# Recognition of a cupin domain by an antibody Fv

The starting design was an antibody Fv set against the strands and loops of an (S)-ureidoglycine aminohydrolase cupin domain-containing protein from Pseudomonadota. All structures and outcomes described here were computed, not measured.

Target sequence: MQPIHFKLEGDAQFGEAKPLGKPVGVPIAQARLALNEEVPQADIGFWECTVGSFEREIMQAEYSYFLKGAGRFTPVGGETIEFKAGDSMYFSANTHGVWEVDEPVCKTYVIFKDSAQ

Starting design: VH: EVQLVQSGAEVKKPGASVKVSCKASGYTFKRDGFHWVRQAPGQGLEWIGGIRISGGKTKYRQKFQGRVTMTADTSTSTVYMELSSLRSEDTAVYYCARQNVIGSWDNSGFGFDVWGQGTLVTVSS VL: DVQVTQSPSSLSASVGDRVTITCRSSQSSRSGGRRVKISWYLHKPGKAPQLLIYEDVIRDSGVPDRFSGSGSGTDFTLTISSLQPEDFATYYCMQNYRLPQTFGQGTKVEIK

Backbone model:
């Protein structure tokens, strides 16, 4: 089985940036994806997001590693988590909260599919 | 500017096949989903199916399963829909549409943000 | 299949009116955290459909702010706060929850 080689090289690999979730104030953060690959148990790729704040429903469990950026995530009913480049985060399915992006983010992600259903 | 340009109108007899093309320009072709939607005279919009360019995976509405084939040619940035065994009920305007994909193929959150101009397919004896 | 049903099927309105169109999904259940999401489209005869709203509430780029989306669960609404001459069209909702993707039957907005 040949491994999938993810090599992020530049802007041309990204799709069009668009808002996700429910924006909170200004500026309105824009998100875009690169190199998204569907494998049997997950989707894997890169996510970029500009400065801004937004409410987000993280519907599927996710592991992410932050390559660039800084900000915070506040889960509903939980404590604010500050993040920066070099950090990773695990989100269980149905994690709802507010993203506050202070410096443009780039992260790689593994989004786990609902294959048990 | 992202644009989708479809092939021209077709007139076909019952039992024939039609292949409609949809050429994309103005963006990176490899990651999006492309969908085909039709509108018969006097009717609403009906989703036919889609193709994810990465990996070439297709999904079709059950009623078209076995009669429809969707393909992509990344070298020309073109997606195709072929519908076989045409019936008079297949007379419709056929649209291609782009979906920018985040995460899993289904329930991605984005709608169909760029549409082709439509291709009229007329099936008559 | 998840069905979406629009109300009303048609309406007559004047320029400047507030218009509300409802979209109801046959399902709201979550499996693995997913929920029904709705997009809204404007469609005029002889033209391609145009995306207005995605993720229930987000206006697509270049869509005027008189268009707004709302709702959750099974009930979703498109509102046009002050109808303009170019807004006379048929409007469709589409669910982005489970394949096959399904459209509502359409709501025709006609000049009074």
């Amino acid at each position: 089985m040949q491994p999938i080689h993810f090599k992020l090289e530049g802007d041309a690999q990204f799709g069009e940036a668009k808002p996700l979730g429910k924006p909170v104030g200004v500026p309105i953060a824009q998100a875009r994806l690169a190199l998204n690959e569907e494998v049997p148990q997950a989707d894997i790729g890169f996510w970029e997001c500009t400065v801004g704040s937004f409410e987000r429903e993280i519907m599927q469990a996710e592991y992410s590693y932050f390559l660039k950026g800084a900000g915070r995530f506040t889960p509903v009913g939980g404590e604010t988590i500050e993040f920066k480049a070099g950090d990773s985060m695990y989100f269980s399915a149905n994690t709802h909260g507010v993203w506050e992006v202070d410096e443009p983010v780039c992260k790689t992600y593994v989004i786990f599919k609902d294959s048990a259903q | 500017e992202v644009q989708l340009v479809q092939s021209g109108a077709e007139v076909k007899k019952p039992g024939a096949s039609v292949k409609v093309s949809c050429k994309a320009s103005g963006y990176t072709f490899k990651r999006d989903g492309f969908h085909w939607v039709r509108q018969a005279p006097g009717q609403g919009l009906e989703w036919i199916g889609g193709i994810r360019i990465s990996g070439g995976k297709t999904k079709y509405r059950q009623k078209f399963q076995g009669r429809v084939t969707m393909t992509a040619d990344t070298s020309t940035s073109t997606v195709y829909m072929e519908l076989s065994s045409l019936r008079s009920e297949d007379t419709a305007v056929y649209y291609c549409a782009r979906q920018n994909v985040i995460g899993s193929w289904d329930n991605s959150g984005f709608g169909f943000d760029v549409w082709g101009q439509g291709t009229l397919v007329t099936v008559s004896s | 299949d998840v069905q979406v049903t629009q109300s009303p099927s048609s309406l007559s309105a004047s320029v400047g009116d507030r218009v509300t169109i409802t979209c109801r999904s046959s399902q709201s259940s979550r499996s693995g955290g997913r929920r029904v999401k709705i997009s809204w489209y404007l469609h005029k005869p002889g033209k391609a459909p145009q995306l207005l709203i995605y993720e229930d509430v987000i206006r697509d780029s270049g869509v005027p702010d008189r268009f707004s989306g709302s709702g959750s669960g099974t009930d979703f609404t498109l509102t046009i706060s002050s109808l303009q001459p170019e807004d006379f069209a048929t409007y469709y909702c589409m669910q982005n929850y489970r394949l096959p993707q399904t459209f509502g039957q359409g709501t025709k907005v006609e000049i009074k």

Binder residues carry H: or L: for the heavy or light chain, and unprefixed residues belong to the target. Numbering is sequential along each chain.

Salt bridges joined H:Arg52 to Glu38, H:Arg98 to Glu16, and both H:Asp113 and L:Asp60 to Lys18. CDR-L1 arginines reached Glu57 and Asp114. Among the nonpolar contacts, H:Ile102 lay against Leu20 and Leu33, and L:Ile58 covered Pro19 through Gly21. Each mutant was compared with its parent, the best design up to that point.

## 1. An aspartate in CDR-L2

In the presence of L:D60N, predicted binding was diminished. The aspartate had paired with Lys18, and the mutant could not be placed reliably on the target. Asparagine is similar in size but neutral, which suggested that the charge mattered.

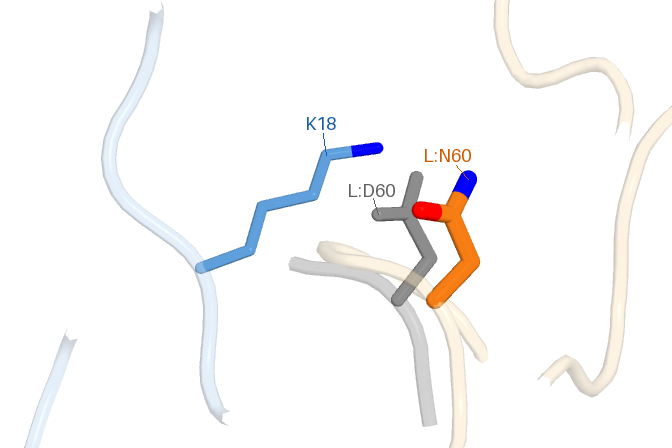
L:D60N near Lys18, with the old side chain gray, the new one orange and the target residue blue. Only one of the repeated predictions is pictured each time, with dashes for its possible hydrogen bonds; the text goes by what most predictions agree on, which may be fewer bonds.

## 2. CDR-H3 and the light chain

Variant H:V101F + H:S104I + L:G32N + L:Y54G had lower predicted affinity than the parent. No dependable pose emerged. The new side chains could not reproduce the hydrogen bonds from H:Ser104 to Asp43 or from L:Tyr54 to the Pro19 backbone, and either loss may have contributed.

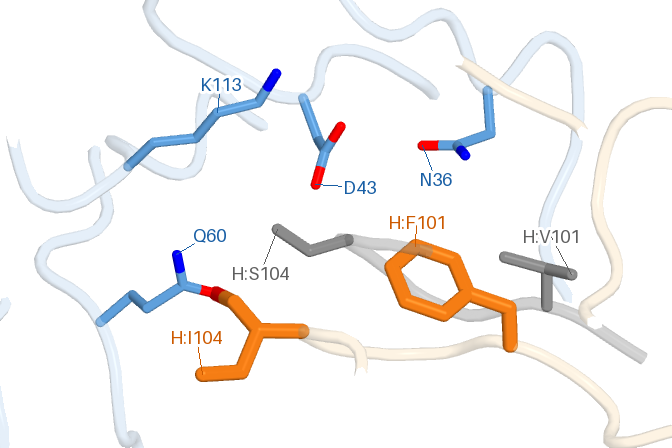
H:S104I and H:V101F with Asn36, Asp43, Gln60 and Lys113.

## 3. Around the Lys18 loop

In the calculations, H:T28Q + H:R98Y + L:Y54M + L:D60E appeared to compromise binding. The pose was uncertain. Glutamate retained the charge facing Lys18, but the groups that had bonded to Glu16 and Pro19 were gone, possibly weakening the hold on this loop.

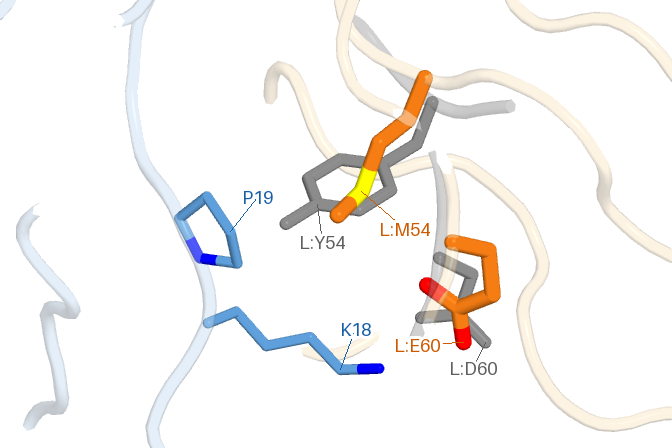
L:Y54M and L:D60E with Lys18 and Pro19.

## 4. An arginine in CDR-L1

Engineered into the parent, L:R34G tightened predicted binding and was carried forward. Glycine gave up the salt bridge to Asp114, and the Fv shifted. H:Lys59 replaced H:Arg52 as the ionic partner of Glu38, H:Ile102 reached Trp47, and H:Arg31 met Gln13. The benefit probably came from this reseating, since glycine made no lasting contact.

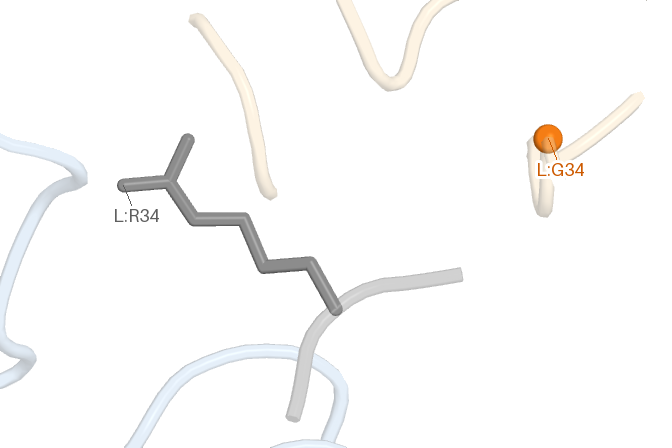
L:R34G, with the old binder laid onto the new pose and no target residue close enough to draw.

## 5. CDR-H3 and CDR-L3

The takeaway for H:N100G + H:D106M + H:N107D + L:R98H was that modelled binding deteriorated. H:Asp107 hydrogen-bonded to Gln60, but H:Gly100 lost the bond to the Glu16 backbone, and H:Ser104 no longer rested on Asp43. Neither the methionine nor the histidine found a steady partner.

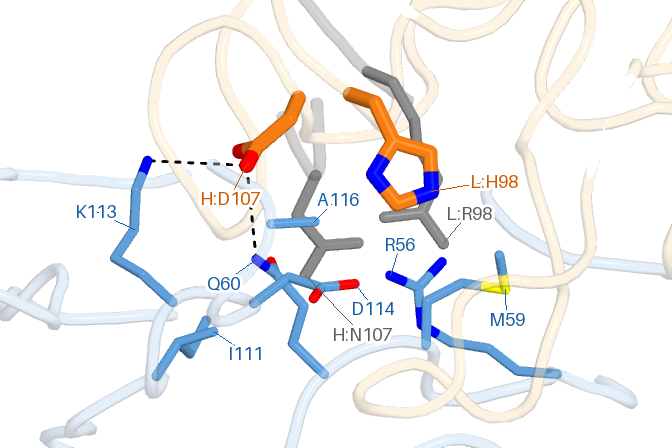
H:N107D and L:R98H with target residues including Met59, Gln60 and Asp114.

## 6. An asparagine in CDR-H3

With H:N100L present, predicted binding appeared unaffected, and the parent was retained. Leucine exchanged the hydrogen bond to the Glu16 backbone for packing against Lys18, whose long side chain offers nonpolar surface. The pose moved, and the Glu38 salt bridge passed back to H:Arg52. Gains and losses seemed to cancel.

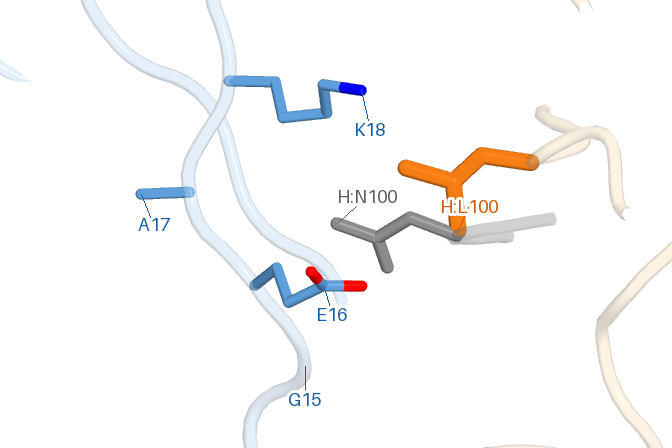
H:N100L beside Gly15, Glu16, Ala17 and Lys18.

## 7. Charges on both chains

Variant H:D106G + H:D113E + L:K37R + L:Y54R had far lower predicted affinity than the parent. Its placement was unresolved. L:Arg37 kept a positive charge where lysine had sat near Arg56, and L:Arg54 replaced the tyrosine bonded to Pro19 with a cation near Lys18. Repulsion was one plausible cause.

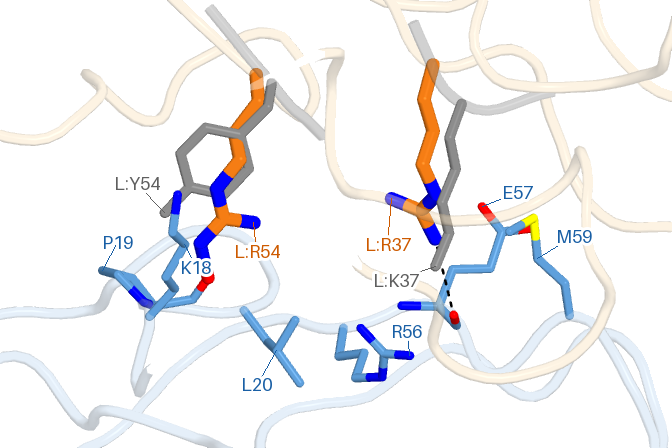
L:K37R and L:Y54R with target residues including Lys18, Pro19 and Arg56.

## 8. A tryptophan in CDR-H3

As modelled, H:W105P appeared to compromise binding. Tryptophan had hydrogen-bonded to Glu38, whereas proline lay against Asp43, Tyr109 and Ile111. In the altered pose, H:Ile102 left Leu33 and Trp47, and H:Ser104 lost a hydrogen bond to Asp43. In this parent, those losses apparently outweighed the new packing.

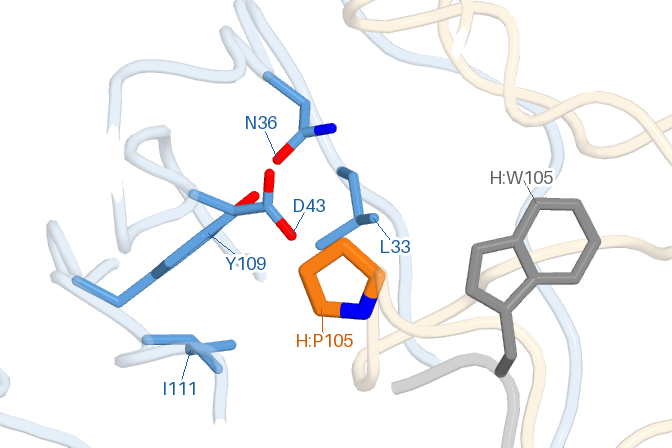
H:W105P near Asp43, Tyr109 and Ile111, with the old binder laid onto the new pose.

## 9. CDR-H3 and CDR-L2

Introduced into the parent, H:N100Q + H:V101I + H:F110L + L:I58F loosened predicted binding. H:Leu110 only grazed Lys18, which the phenylalanine had packed against. L:Phe58 kept Pro19 but traded Leu20 and Gly21 for Pro23, and the shifted Fv lost the contact between H:Ile102 and Trp47. Even these conservative changes may have disturbed the fit.

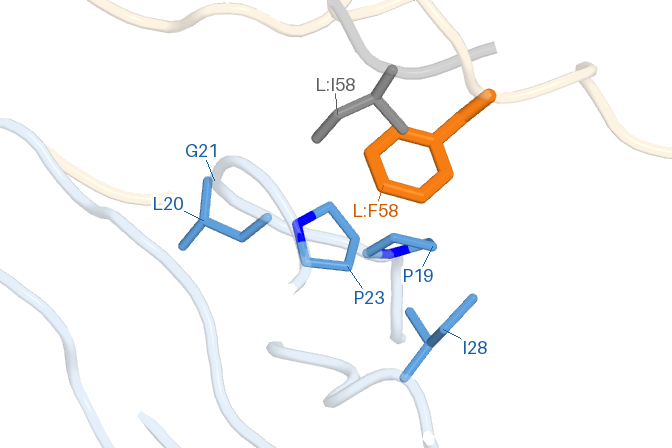
L:I58F with Pro19, Leu20, Gly21, Pro23 and Ile28.

## 10. CDR-H2, CDR-H3 and CDR-L1

For H:K57T + H:N100L + L:G33Y, the upshot was improved predicted binding, and this mutant became the parent. H:Thr57 hydrogen-bonded to Glu38, where lysine had bonded to the backbone. H:Leu100 again met Lys18, L:Tyr33 had no regular partner, and a shift paired H:Lys30 with Glu37. Because H:N100L alone had been neutral, the gain probably required at least one of its companions.

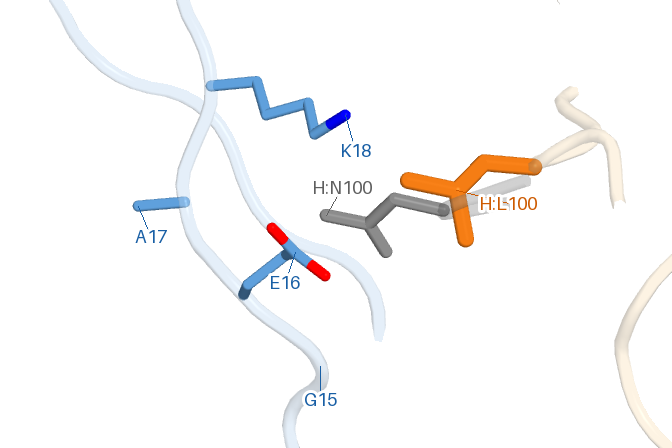
H:N100L with Gly15, Glu16, Ala17 and Lys18.

## 11. Polar replacements in three loops

In the presence of H:R52N + H:S54R + H:I102K + L:G34H, predicted binding was greatly diminished. No trustworthy pose was found. The mutations removed the arginine paired with Asp43 and the serine bonded to Glu37 and Glu38, and put a charge where isoleucine had met Leu33. Any of these could have been costly.

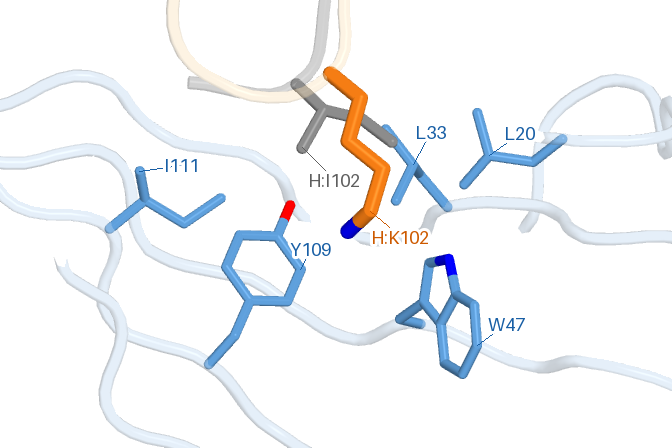
H:I102K with Leu20, Leu33, Trp47, Tyr109 and Ile111.

## 12. A glycine and two tyrosines

Variant H:G55Q + L:Y54W + L:Y97F showed lower computed affinity than the parent. H:Gln55 gained a hydrogen bond to Glu38, but L:Trp54 rested on Lys18 and Pro19 without the tyrosine's bond to the backbone, and L:Phe97 lost contact with Met59. The missing hydroxyl groups may have mattered.

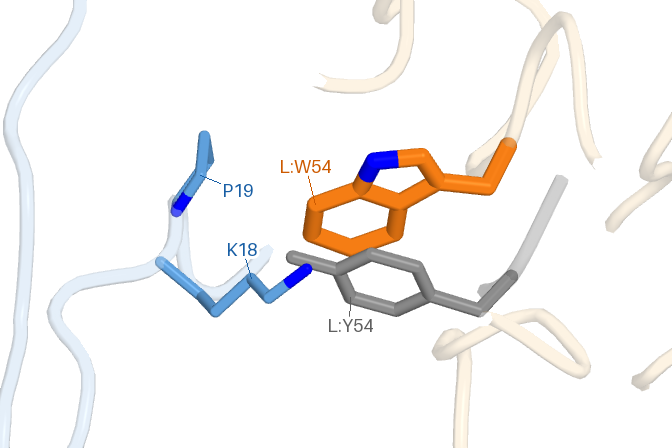
L:Y54W beside Lys18 and Pro19.

## 13. CDR-H1, CDR-H3 and CDR-L1

According to the prediction, H:G33Y + H:W105P + H:N107F + L:G34R boosted binding, and all four were kept. H:Pro105 met Gln60 and Ile111, replacing a tryptophan that by now had no steady contact, which may explain why proline was tolerated here. The restored L:Arg34 lay against Met59, while H:Phe107 lost that contact and H:Tyr33 made none. In the new pose, H:Arg31 reached Leu33 and H:Ile102 reached Ala31.

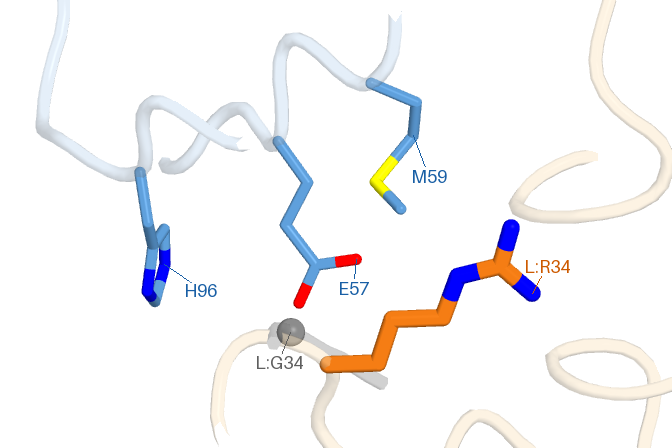
L:G34R with Glu57, Met59 and His96.

## 14. A serine in CDR-L1

Built into the parent, L:S31G preserved predicted binding but was not adopted. Neither residue engaged the target consistently, and the lost contact between H:Arg31 and Leu33 had little apparent cost.

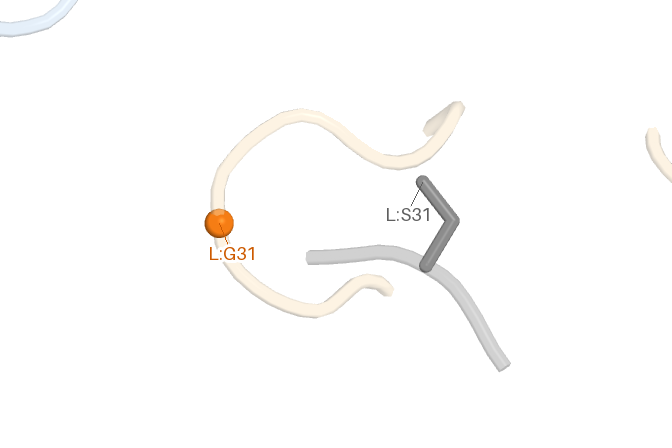
L:S31G, with the old binder overlaid on the new pose and no target residue near enough to show.

## 15. CDR-H2 and CDR-H3

The verdict on H:K59S + H:R98F + H:I102Y was that predicted binding deteriorated sharply. The complex could not be modelled with confidence. H:Lys59 had bonded to the Gln117 backbone, and phenylalanine could not replace the salt bridge from H:Arg98 to Glu16. Tyrosine may also have been too bulky for the isoleucine's site on Ala31, Arg32 and Leu33.

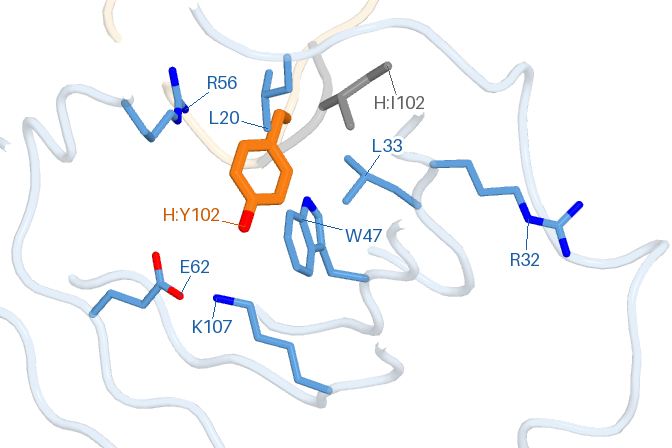
H:I102Y with target residues including Leu20, Arg32, Leu33 and Trp47.

## 16. Shorter side chains

With H:R52K + H:L100V + L:R35K present, predicted binding was greatly diminished. H:Lys52 kept the salt bridges to Glu38 and Asp43, but neighbouring H:Ser54 and H:Gly55 lost their hydrogen bonds to Glu38. H:Val100 scarcely reached Lys18, and L:Lys35 lacked the arginine's bridge to Glu55. Reach and shape thus seemed to matter as well as charge.

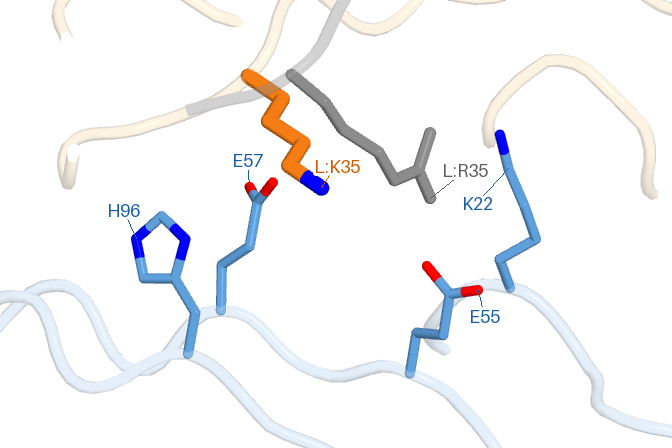
L:R35K with Lys22, Glu55, Glu57 and His96.

## 17. Four separate loops

Variant H:F34I + H:D106S + L:S29N + L:P100L had higher predicted affinity than the parent and was kept. H:Asp106 had lain against Met59, whereas H:Ser106 bonded through its backbone to Gln60. H:Ser104 gained a hydrogen bond to the Met59 backbone, and H:Ile102 reached Lys18. The other three mutations made no steady contact but may have contributed through loop shape.

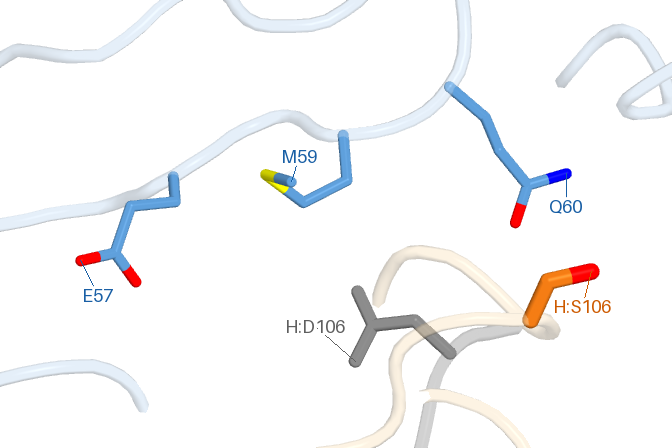
H:D106S with Glu57, Met59 and Gln60.

## The final design and the target's preferences

Mutant 17 was the best overall, with a confidently modelled interface and far better predicted binding than the start. It carried H:G33Y + H:F34I + H:K57T + H:N100L + H:W105P + H:D106S + H:N107F + L:S29N + L:G33Y + L:P100L.

Final design: VH: EVQLVQSGAEVKKPGASVKVSCKASGYTFKRDYIHWVRQAPGQGLEWIGGIRISGGTTKYRQKFQGRVTMTADTSTSTVYMELSSLRSEDTAVYYCARQLVIGSPSFSGFGFDVWGQGTLVTVSS VL: DVQVTQSPSSLSASVGDRVTITCRSSQSNRSGYRRVKISWYLHKPGKAPQLLIYEDVIRDSGVPDRFSGSGSGTDFTLTISSLQPEDFATYYCMQNYRLLQTFGQGTKVEIK

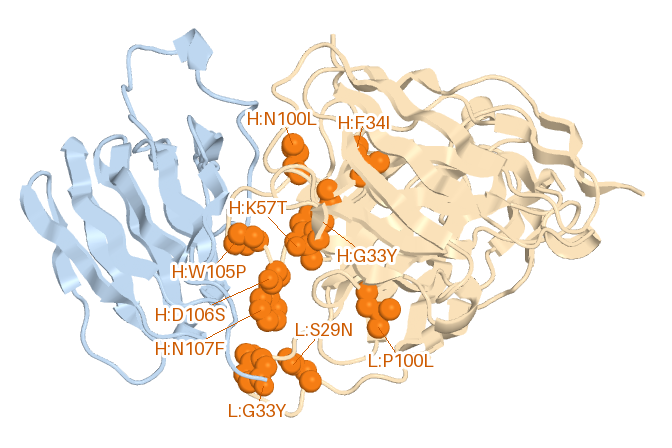
The final complex, with the target pale blue, the binder pale orange and side chains that differ from the start as orange spheres.

The predictions favored basic residues opposite the target's acids: H:Lys30 at Glu37, H:Arg52 at Glu38 and Asp43, H:Arg98 at Glu16, and L:Arg35 at Glu57. Lys18 was suited by a carboxylate, L:Asp60, together with nonpolar H:Leu100 and H:Phe110. Aliphatic side chains fitted at H:Ile102, against Ala31 and Leu33, and at L:Ile58, against Pro19 and Leu20. Hydroxyl groups linked L:Tyr54 to Pro19, H:Ser54 to Glu38, and H:Ser104 to Met59 and Gln60.

The clearest change to avoid was neutralizing L:Asp60. The predictions also disfavored every mutant that replaced L:Tyr54, H:Arg52, H:Arg98 or H:Ile102, although none of these was changed alone. At H:105 and L:34, the favored residue appeared to depend on the surrounding sequence and the pose.